# Reading the interface between a minibinder and a plasmid stabilization protein

The target is a plasmid stabilization system protein from Cyanophyceae, possibly a single domain of it.

Target sequence: MSRYIISPSASRDLNEIADYFLTINLEAGEMLFREFNKKCQNLAKFPNIGRSYSHIKLQLRGLPLDGYVILYRVVNDGVEILRVVIARRDLEKLFSDIDDY

Starting minibinder, 92 residues: MKFSKYVNKISPAEKKNVEHFAKFALYILLENPDKAPEWFDGVFLMFQETLRAIGADDKAEEVKKATKKLNKKEQFEFLVSALRQLLEDAQN

Structure prediction before any mutation:
Amino acid sequence: MSRYIISPSASRDLNEIADYFLTINLEAGEMLFREFNKKCQNLAKFPNIGRSYSHIKLQLRGLPLDGYVILYRVVNDGVEILRVVIARRDLEKLFSDIDDY
Amino acid sequence: MKFSKYVNKISPAEKKNVEHFAKFALYILLENPDKAPEWFDGVFLMFQETLRAIGADDKAEEVKKATKKLNKKEQFEFLVSALRQLLEDAQN
């Protein structure tokens, strides 16, 4: 059974996006979240279709969502959504919390 | 390029899965054509995996060989065309 899991960090990202669209365009926000849901459902079925970001973090993948990127990893029965960030975001900085491991 | 002889030999559930894949792959590539090159490699590899999963290894190699001769724009157009054909064959 294929499914997706939204991590706490991704949930916080999604809340910030929702707040942004409440200020600029409620209808565009609704459409974005519908597309997010559709893409996550399909991504659970085809987990390897996304772009590989393994050069940033092992097993990291991404899929476009309008001006955002859905960042995820593959798990046993689908995918885990890790972050949803603006497409221009510096991913190396986003995932570089540890300098000296 | 036709995929009907392979698609017609798989179960209805597998055929529906191929249809869903082709629709999703096309959506990823076409929703923002200017940024499609960033997403090409993942879609292309999944297309290769899908063809092999339905027994179309010869078509997977044919697609791989054909794209090696093409520039980036031609590769994109080739993949979109091939995915449209896969979708059509899966819907029959």

The target's site combines a nonpolar patch (F46, I49, L63, P64) with polar and charged neighbours, including E35, K38, K39, N42 and K45 on a helix and N48 and R51 on a loop. The binder meets it with helices 2 and 3.

Every structure here is a computed model, and every binding outcome is a prediction rather than a measurement. Each trial makes one edit to the template, meaning the best binder so far.

## 1. A25I

Does A25I reduce predicted binding to the target?

Result: Yes, it reduces it sharply.

Binder A25, on helix 2, only grazes target I49. With isoleucine there, the complex cannot be modelled with confidence. A plausible inference is that the larger, branched side chain does not fit, but there are no reliable new contacts to confirm it.

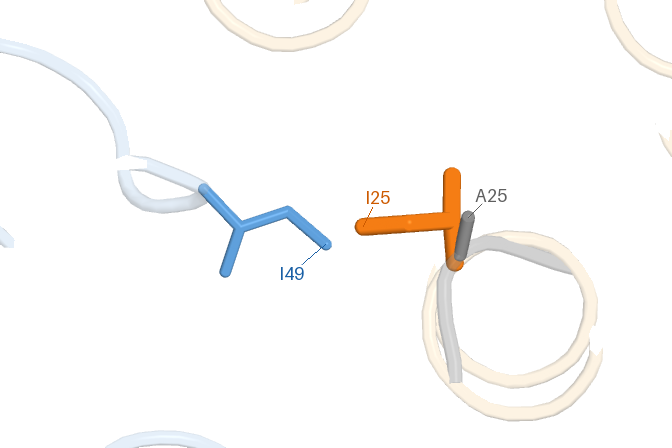
A25I is laid onto the template's pose near target I49, with the old side chain gray, the new one orange and the target residue blue. Each close-up shows one of several predicted models, with close polar atoms joined by dashes; a bond that most other predictions lack is treated as absent in the text.

## 2. Y27D

Where does the Y27D variant land relative to the template?

Result: Far above it in predicted binding, and it becomes the template.

On helix 2, Y27 hydrogen-bonds to target E35 and rests against target K39. Aspartate gives these up and puts a negative charge near E35, which hardly explains a gain. Elsewhere, binder H20 gains a hydrogen bond to target N42 and packing against N42 and K45. Removing the bulky ring may let the helix settle better.

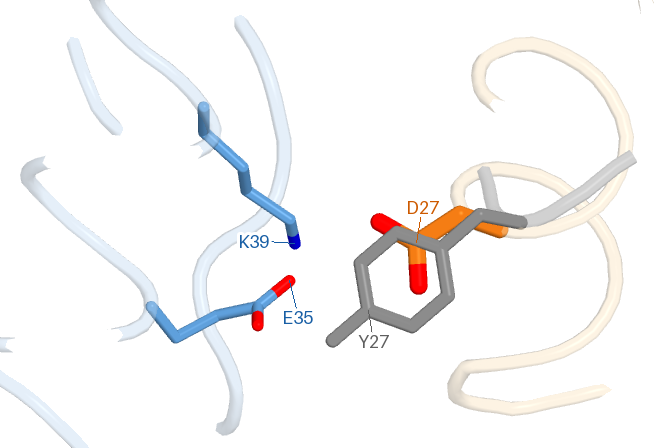
Y27D is shown with target E35 and K39.

## 3. E38W

Is E38W deleterious to binding of the target?

Result: Yes, it is predicted to be severely deleterious.

Binder E38, on helix 3, forms a salt bridge with target R51. Tryptophan removes the charge and adds a large ring, and the variant finds no dependable placement on the target. Either crowding or the missing charge could be responsible.

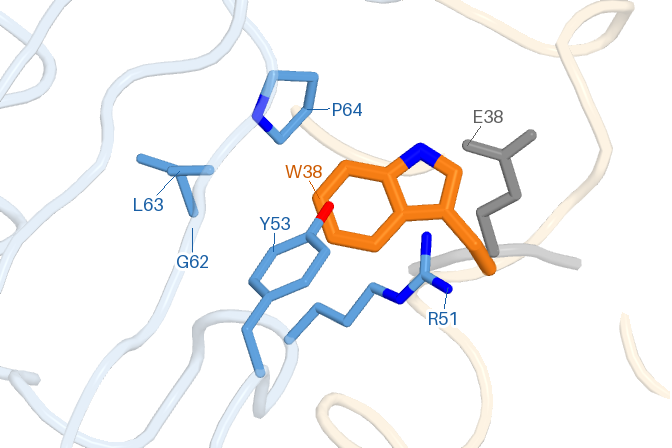
E38W is overlaid on the template's pose, with target R51, Y53, G62, L63 and P64.

## 4. V43D

Does V43D leave binding unchanged?

Result: No, predicted binding goes down.

V43 on helix 3 lightly brushes target I49. Aspartate makes no consistent contact, and the salt bridge from binder E38 to target R51 disappears. A charge is probably costly beside a nonpolar surface that offers it no partner.

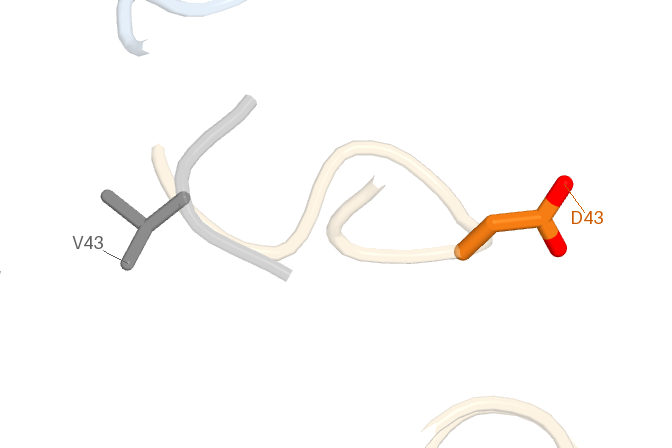
V43D is shown with the old binder laid onto the new pose and no target residue near enough to draw.

## 5. G42Q

Would you call G42Q a gain or a loss for binding?

Result: Seemingly neither; the prediction is a wash, and the template stays.

G42 on helix 3 lies just within reach of target N48, I49 and G50. Glutamine hydrogen-bonds to the N48 backbone and packs against I49, G50 and R51. Meanwhile, binder H20 loses hold of target N42 and K45, so gains on one helix may cancel losses on the other.

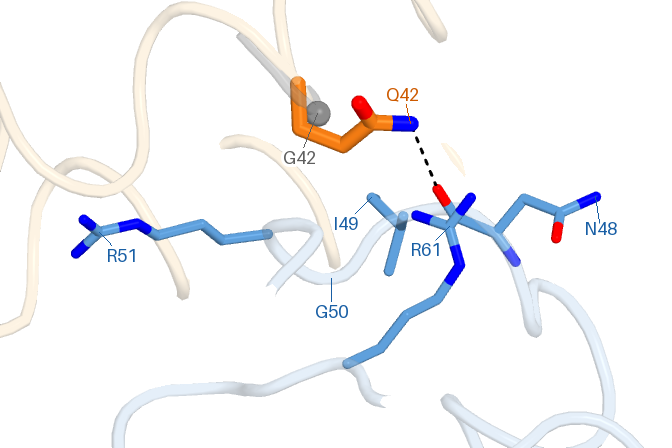
G42Q is shown with target N48, I49, G50, R51 and R61.

## 6. E31F

Does E31F reduce binding to the target?

Result: Yes, it reduces computed binding.

E31 on helix 2 forms a salt bridge with target K39, hydrogen-bonds to the target's backbone at D66 and touches its P64. Phenylalanine keeps only the P64 contact. The polar links seem worth having despite the nearby negative charges of target E35 and D66, and a new bridge from binder D27 to K39 does not make up the loss.

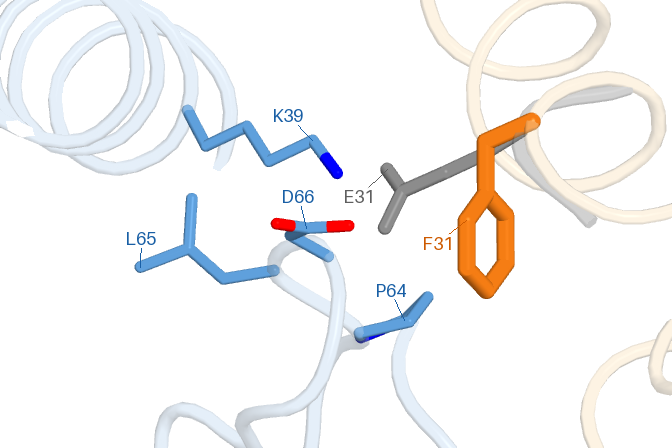
E31F is shown with target K39, P64, L65 and D66.

## 7. H20W

Where does the H20W variant land relative to the template?

Result: Below it in modelled binding.

H20 on helix 2 lies against target N42, K45 and F46 and hydrogen-bonds to N42. Tryptophan keeps K45 and F46 but loses N42 entirely. A larger ring apparently cannot replace a well-placed polar interaction.

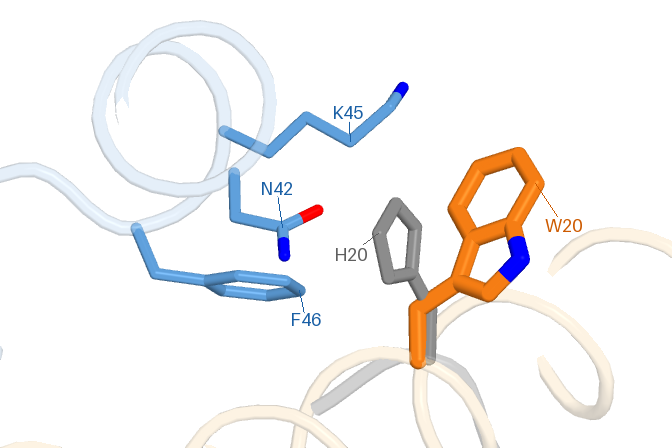
H20W is shown with target N42, K45 and F46.

## 8. M46T

Is M46T deleterious to binding of the target?

Result: No; it is predicted to be advantageous, and it is carried forward.

On helix 3, M46 packs against target F46 and I49, whereas threonine here touches only I49. The contacts alone do not explain the gain, though a shorter side chain might sit more comfortably against this loop.

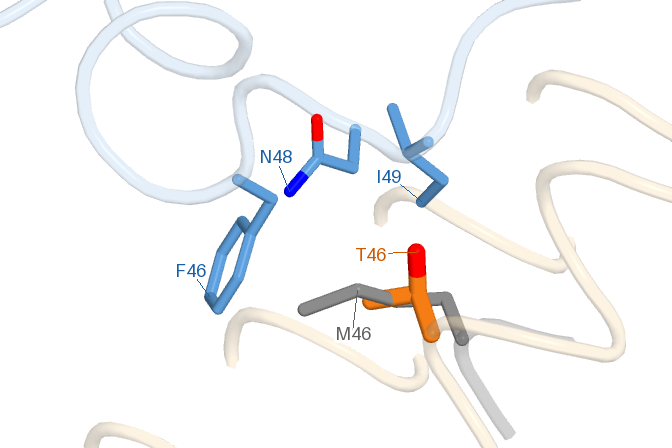
M46T is shown with target F46, N48 and I49.

## 9. V43M

Does V43M leave binding unchanged?

Result: Yes, predicted binding is essentially unchanged, and valine stays.

In the current template, binder V43 and target I49 share a hydrogen bond between their backbones. Methionine packs against I49 instead. Set beside V43D, this suggests that nonpolar character matters more here than exact shape.

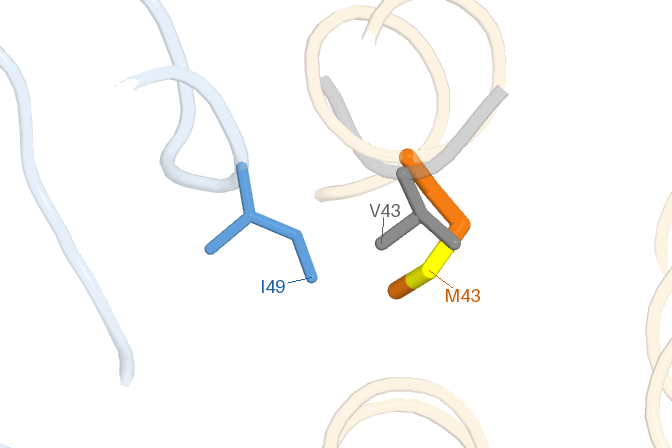
V43M is shown with target I49.

## 10. G42I

In your view, is G42I a gain or a loss for binding?

Result: Seemingly a large loss, going by the prediction.

Where binder G42 skims the target's loop, isoleucine presses against I49, G50 and R51. Glutamine reaches the same residues without penalty, so size alone is an unlikely cause. Isoleucine branches at its beta carbon, next to the backbone, which may crowd the loop or strain helix 3.

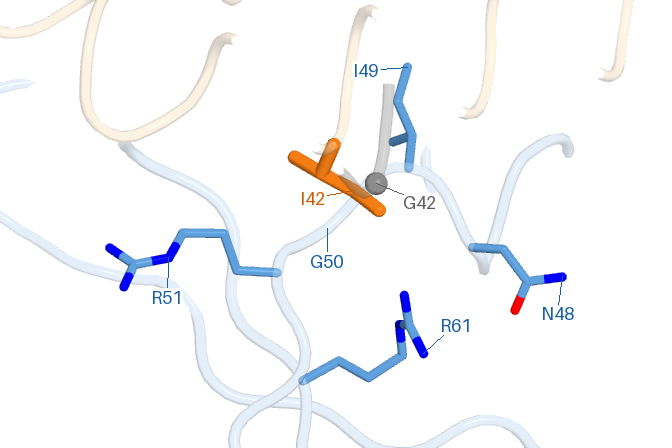
G42I is shown with target N48, I49, G50, R51 and R61.

## 11. E38D

Does E38D reduce binding to the target?

Result: No, it increases predicted binding, and the edit joins the template.

Binder E38 packs and pairs its charge with target R51, while the shorter aspartate scarcely reaches it. However, binder W39 now meets target V69, and binder T46 hydrogen-bonds to the backbone of target N48 and I49. Shortening the acid may let helix 3 seat itself better, outweighing the lost salt bridge.

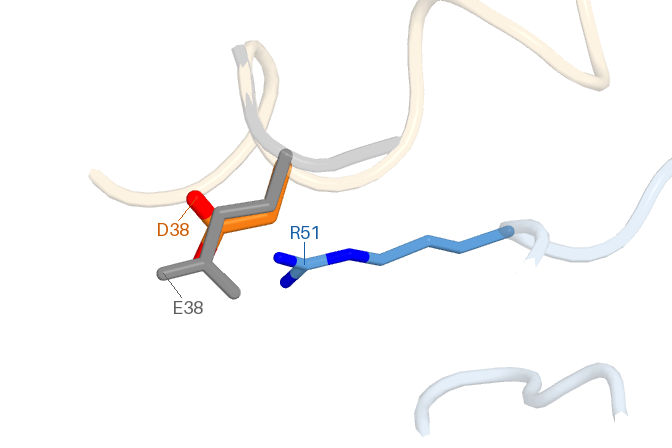
E38D is shown with target R51.

## 12. I28M

Where does the I28M variant land relative to the template?

Result: Below it, with weaker binding expected.

I28 on helix 2 nestles against target I49, L63 and P64. Methionine loses P64, as does binder E31. Binder W39 also parts from target V69, and T46 loses its hydrogen bond to target N48. The compact isoleucine probably supports the surrounding interface better than a flexible chain can.

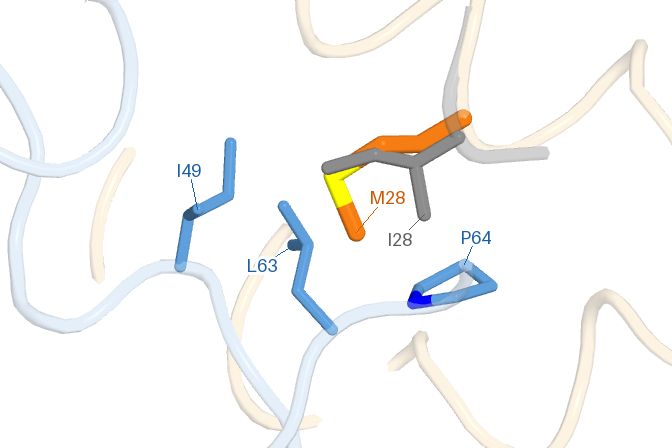
I28M is shown with target I49, L63 and P64.

## 13. F21W

Is F21W deleterious to binding of the target?

Result: No, it is computed to be about neutral, and phenylalanine stays.

Either ring at this helix 2 position covers target F46 and I49. Nearby, binder T46 trades its contact with target F46 and its hydrogen bond to N48 for packing against N48. The larger aromatic appears to fit without adding anything overall.

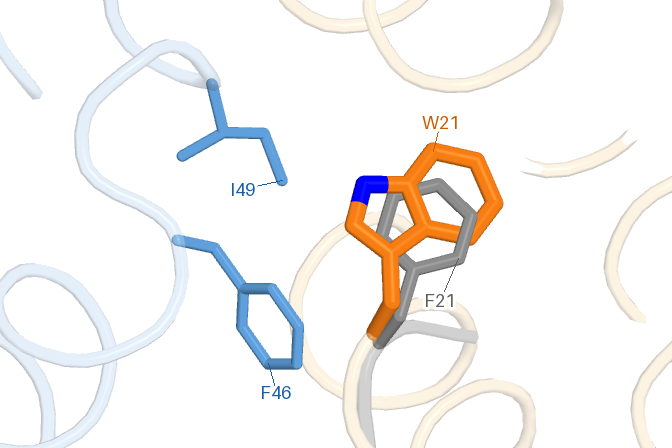
F21W is shown with target F46 and I49.

## 14. G42T

Does G42T leave binding unchanged?

Result: No, predicted binding falls steeply.

In place of glycine's glancing contact, threonine packs against target I49 and G50 and hydrogen-bonds to the I49 backbone. Binder D38 gains a salt bridge with target R51, while binder H20 loses target N42 and K45. G42Q survives that same H20 loss, so the likelier culprit is the beta branch that threonine shares with isoleucine.

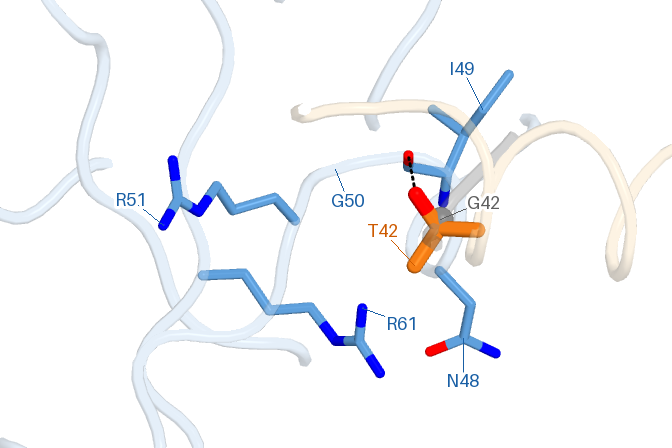
G42T is shown with target N48, I49, G50, R51 and R61.

## 15. H20E

Would you judge H20E a gain or a loss for binding?

Result: Seemingly neither; predicted binding is on par, and histidine stays.

Glutamate gives up histidine's hydrogen bond to target N42 but forms a salt bridge with K45 and still touches F46. Binder F24 also picks up target K39. Unlike tryptophan, glutamate replaces one polar interaction with another, which may be why it breaks even.

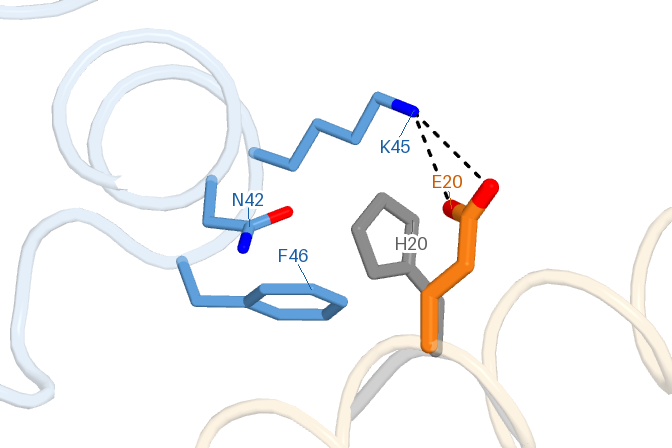
H20E is shown with target N42, K45 and F46.

## 16. L45K

Does L45K reduce binding to the target?

Result: No, modelled binding holds, and the template keeps leucine.

L45 on helix 3 has only marginal contact with target N48 and R61. Lysine leans against N48 but brings its positive charge near that of R61. The effects may offset each other, or this position may simply matter little.

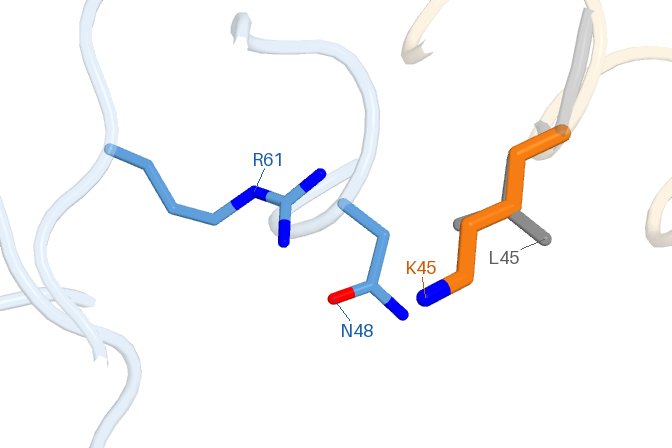
L45K is shown with target N48 and R61.

## What the target asks of a binder

The best design is Y27D/E38D/M46T. Its predicted binding is far better than that of the start, and its interface is modelled with confidence.

Final sequence: MKFSKYVNKISPAEKKNVEHFAKFALDILLENPDKAPDWFDGVFLTFQETLRAIGADDKAEEVKKATKKLNKKEQFEFLVSALRQLLEDAQN

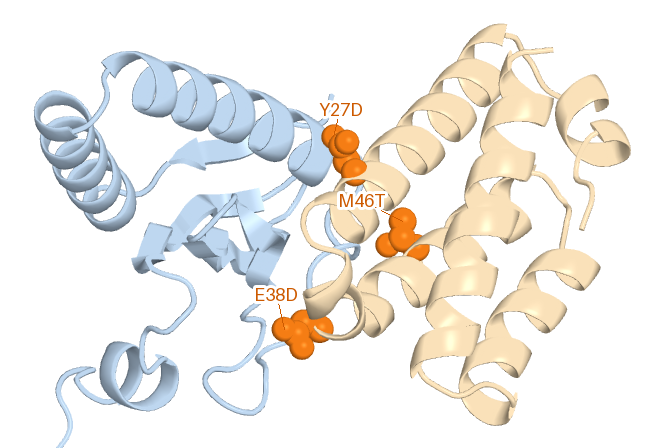
The final complex shows the target in pale blue and the binder in pale orange, with the Y27D/E38D/M46T side chains as orange spheres.

The predictions favor a nonpolar centre in which binder F21, F24, I28 and W39 cover target F46, I49, L63 and P64, with F24 also reaching L43 and W39 reaching R51 and V69. The roles of F24 and W39 rest on contacts alone, since neither is edited. Binder position 28 prefers isoleucine to methionine, while 21 accepts phenylalanine or tryptophan and 43 accepts valine or methionine.

Around that centre, they favor polar side chains with partners: histidine at binder position 20 for target N42, or glutamate there for K45; glutamate at 31 for target K39 and the D66 backbone; and threonine at 46 for the backbone of target N48 and I49. Short aspartates suit binder positions 27 and 38, with D27 pairing with target K38 in the final model.

They argue against large aromatics at binder positions 20, 27, 31 and 38, isoleucine in place of the small alanine at 25, and aspartate at 43. At 42 they favor glycine or glutamine over beta-branched side chains, even when those side chains add contact with the target.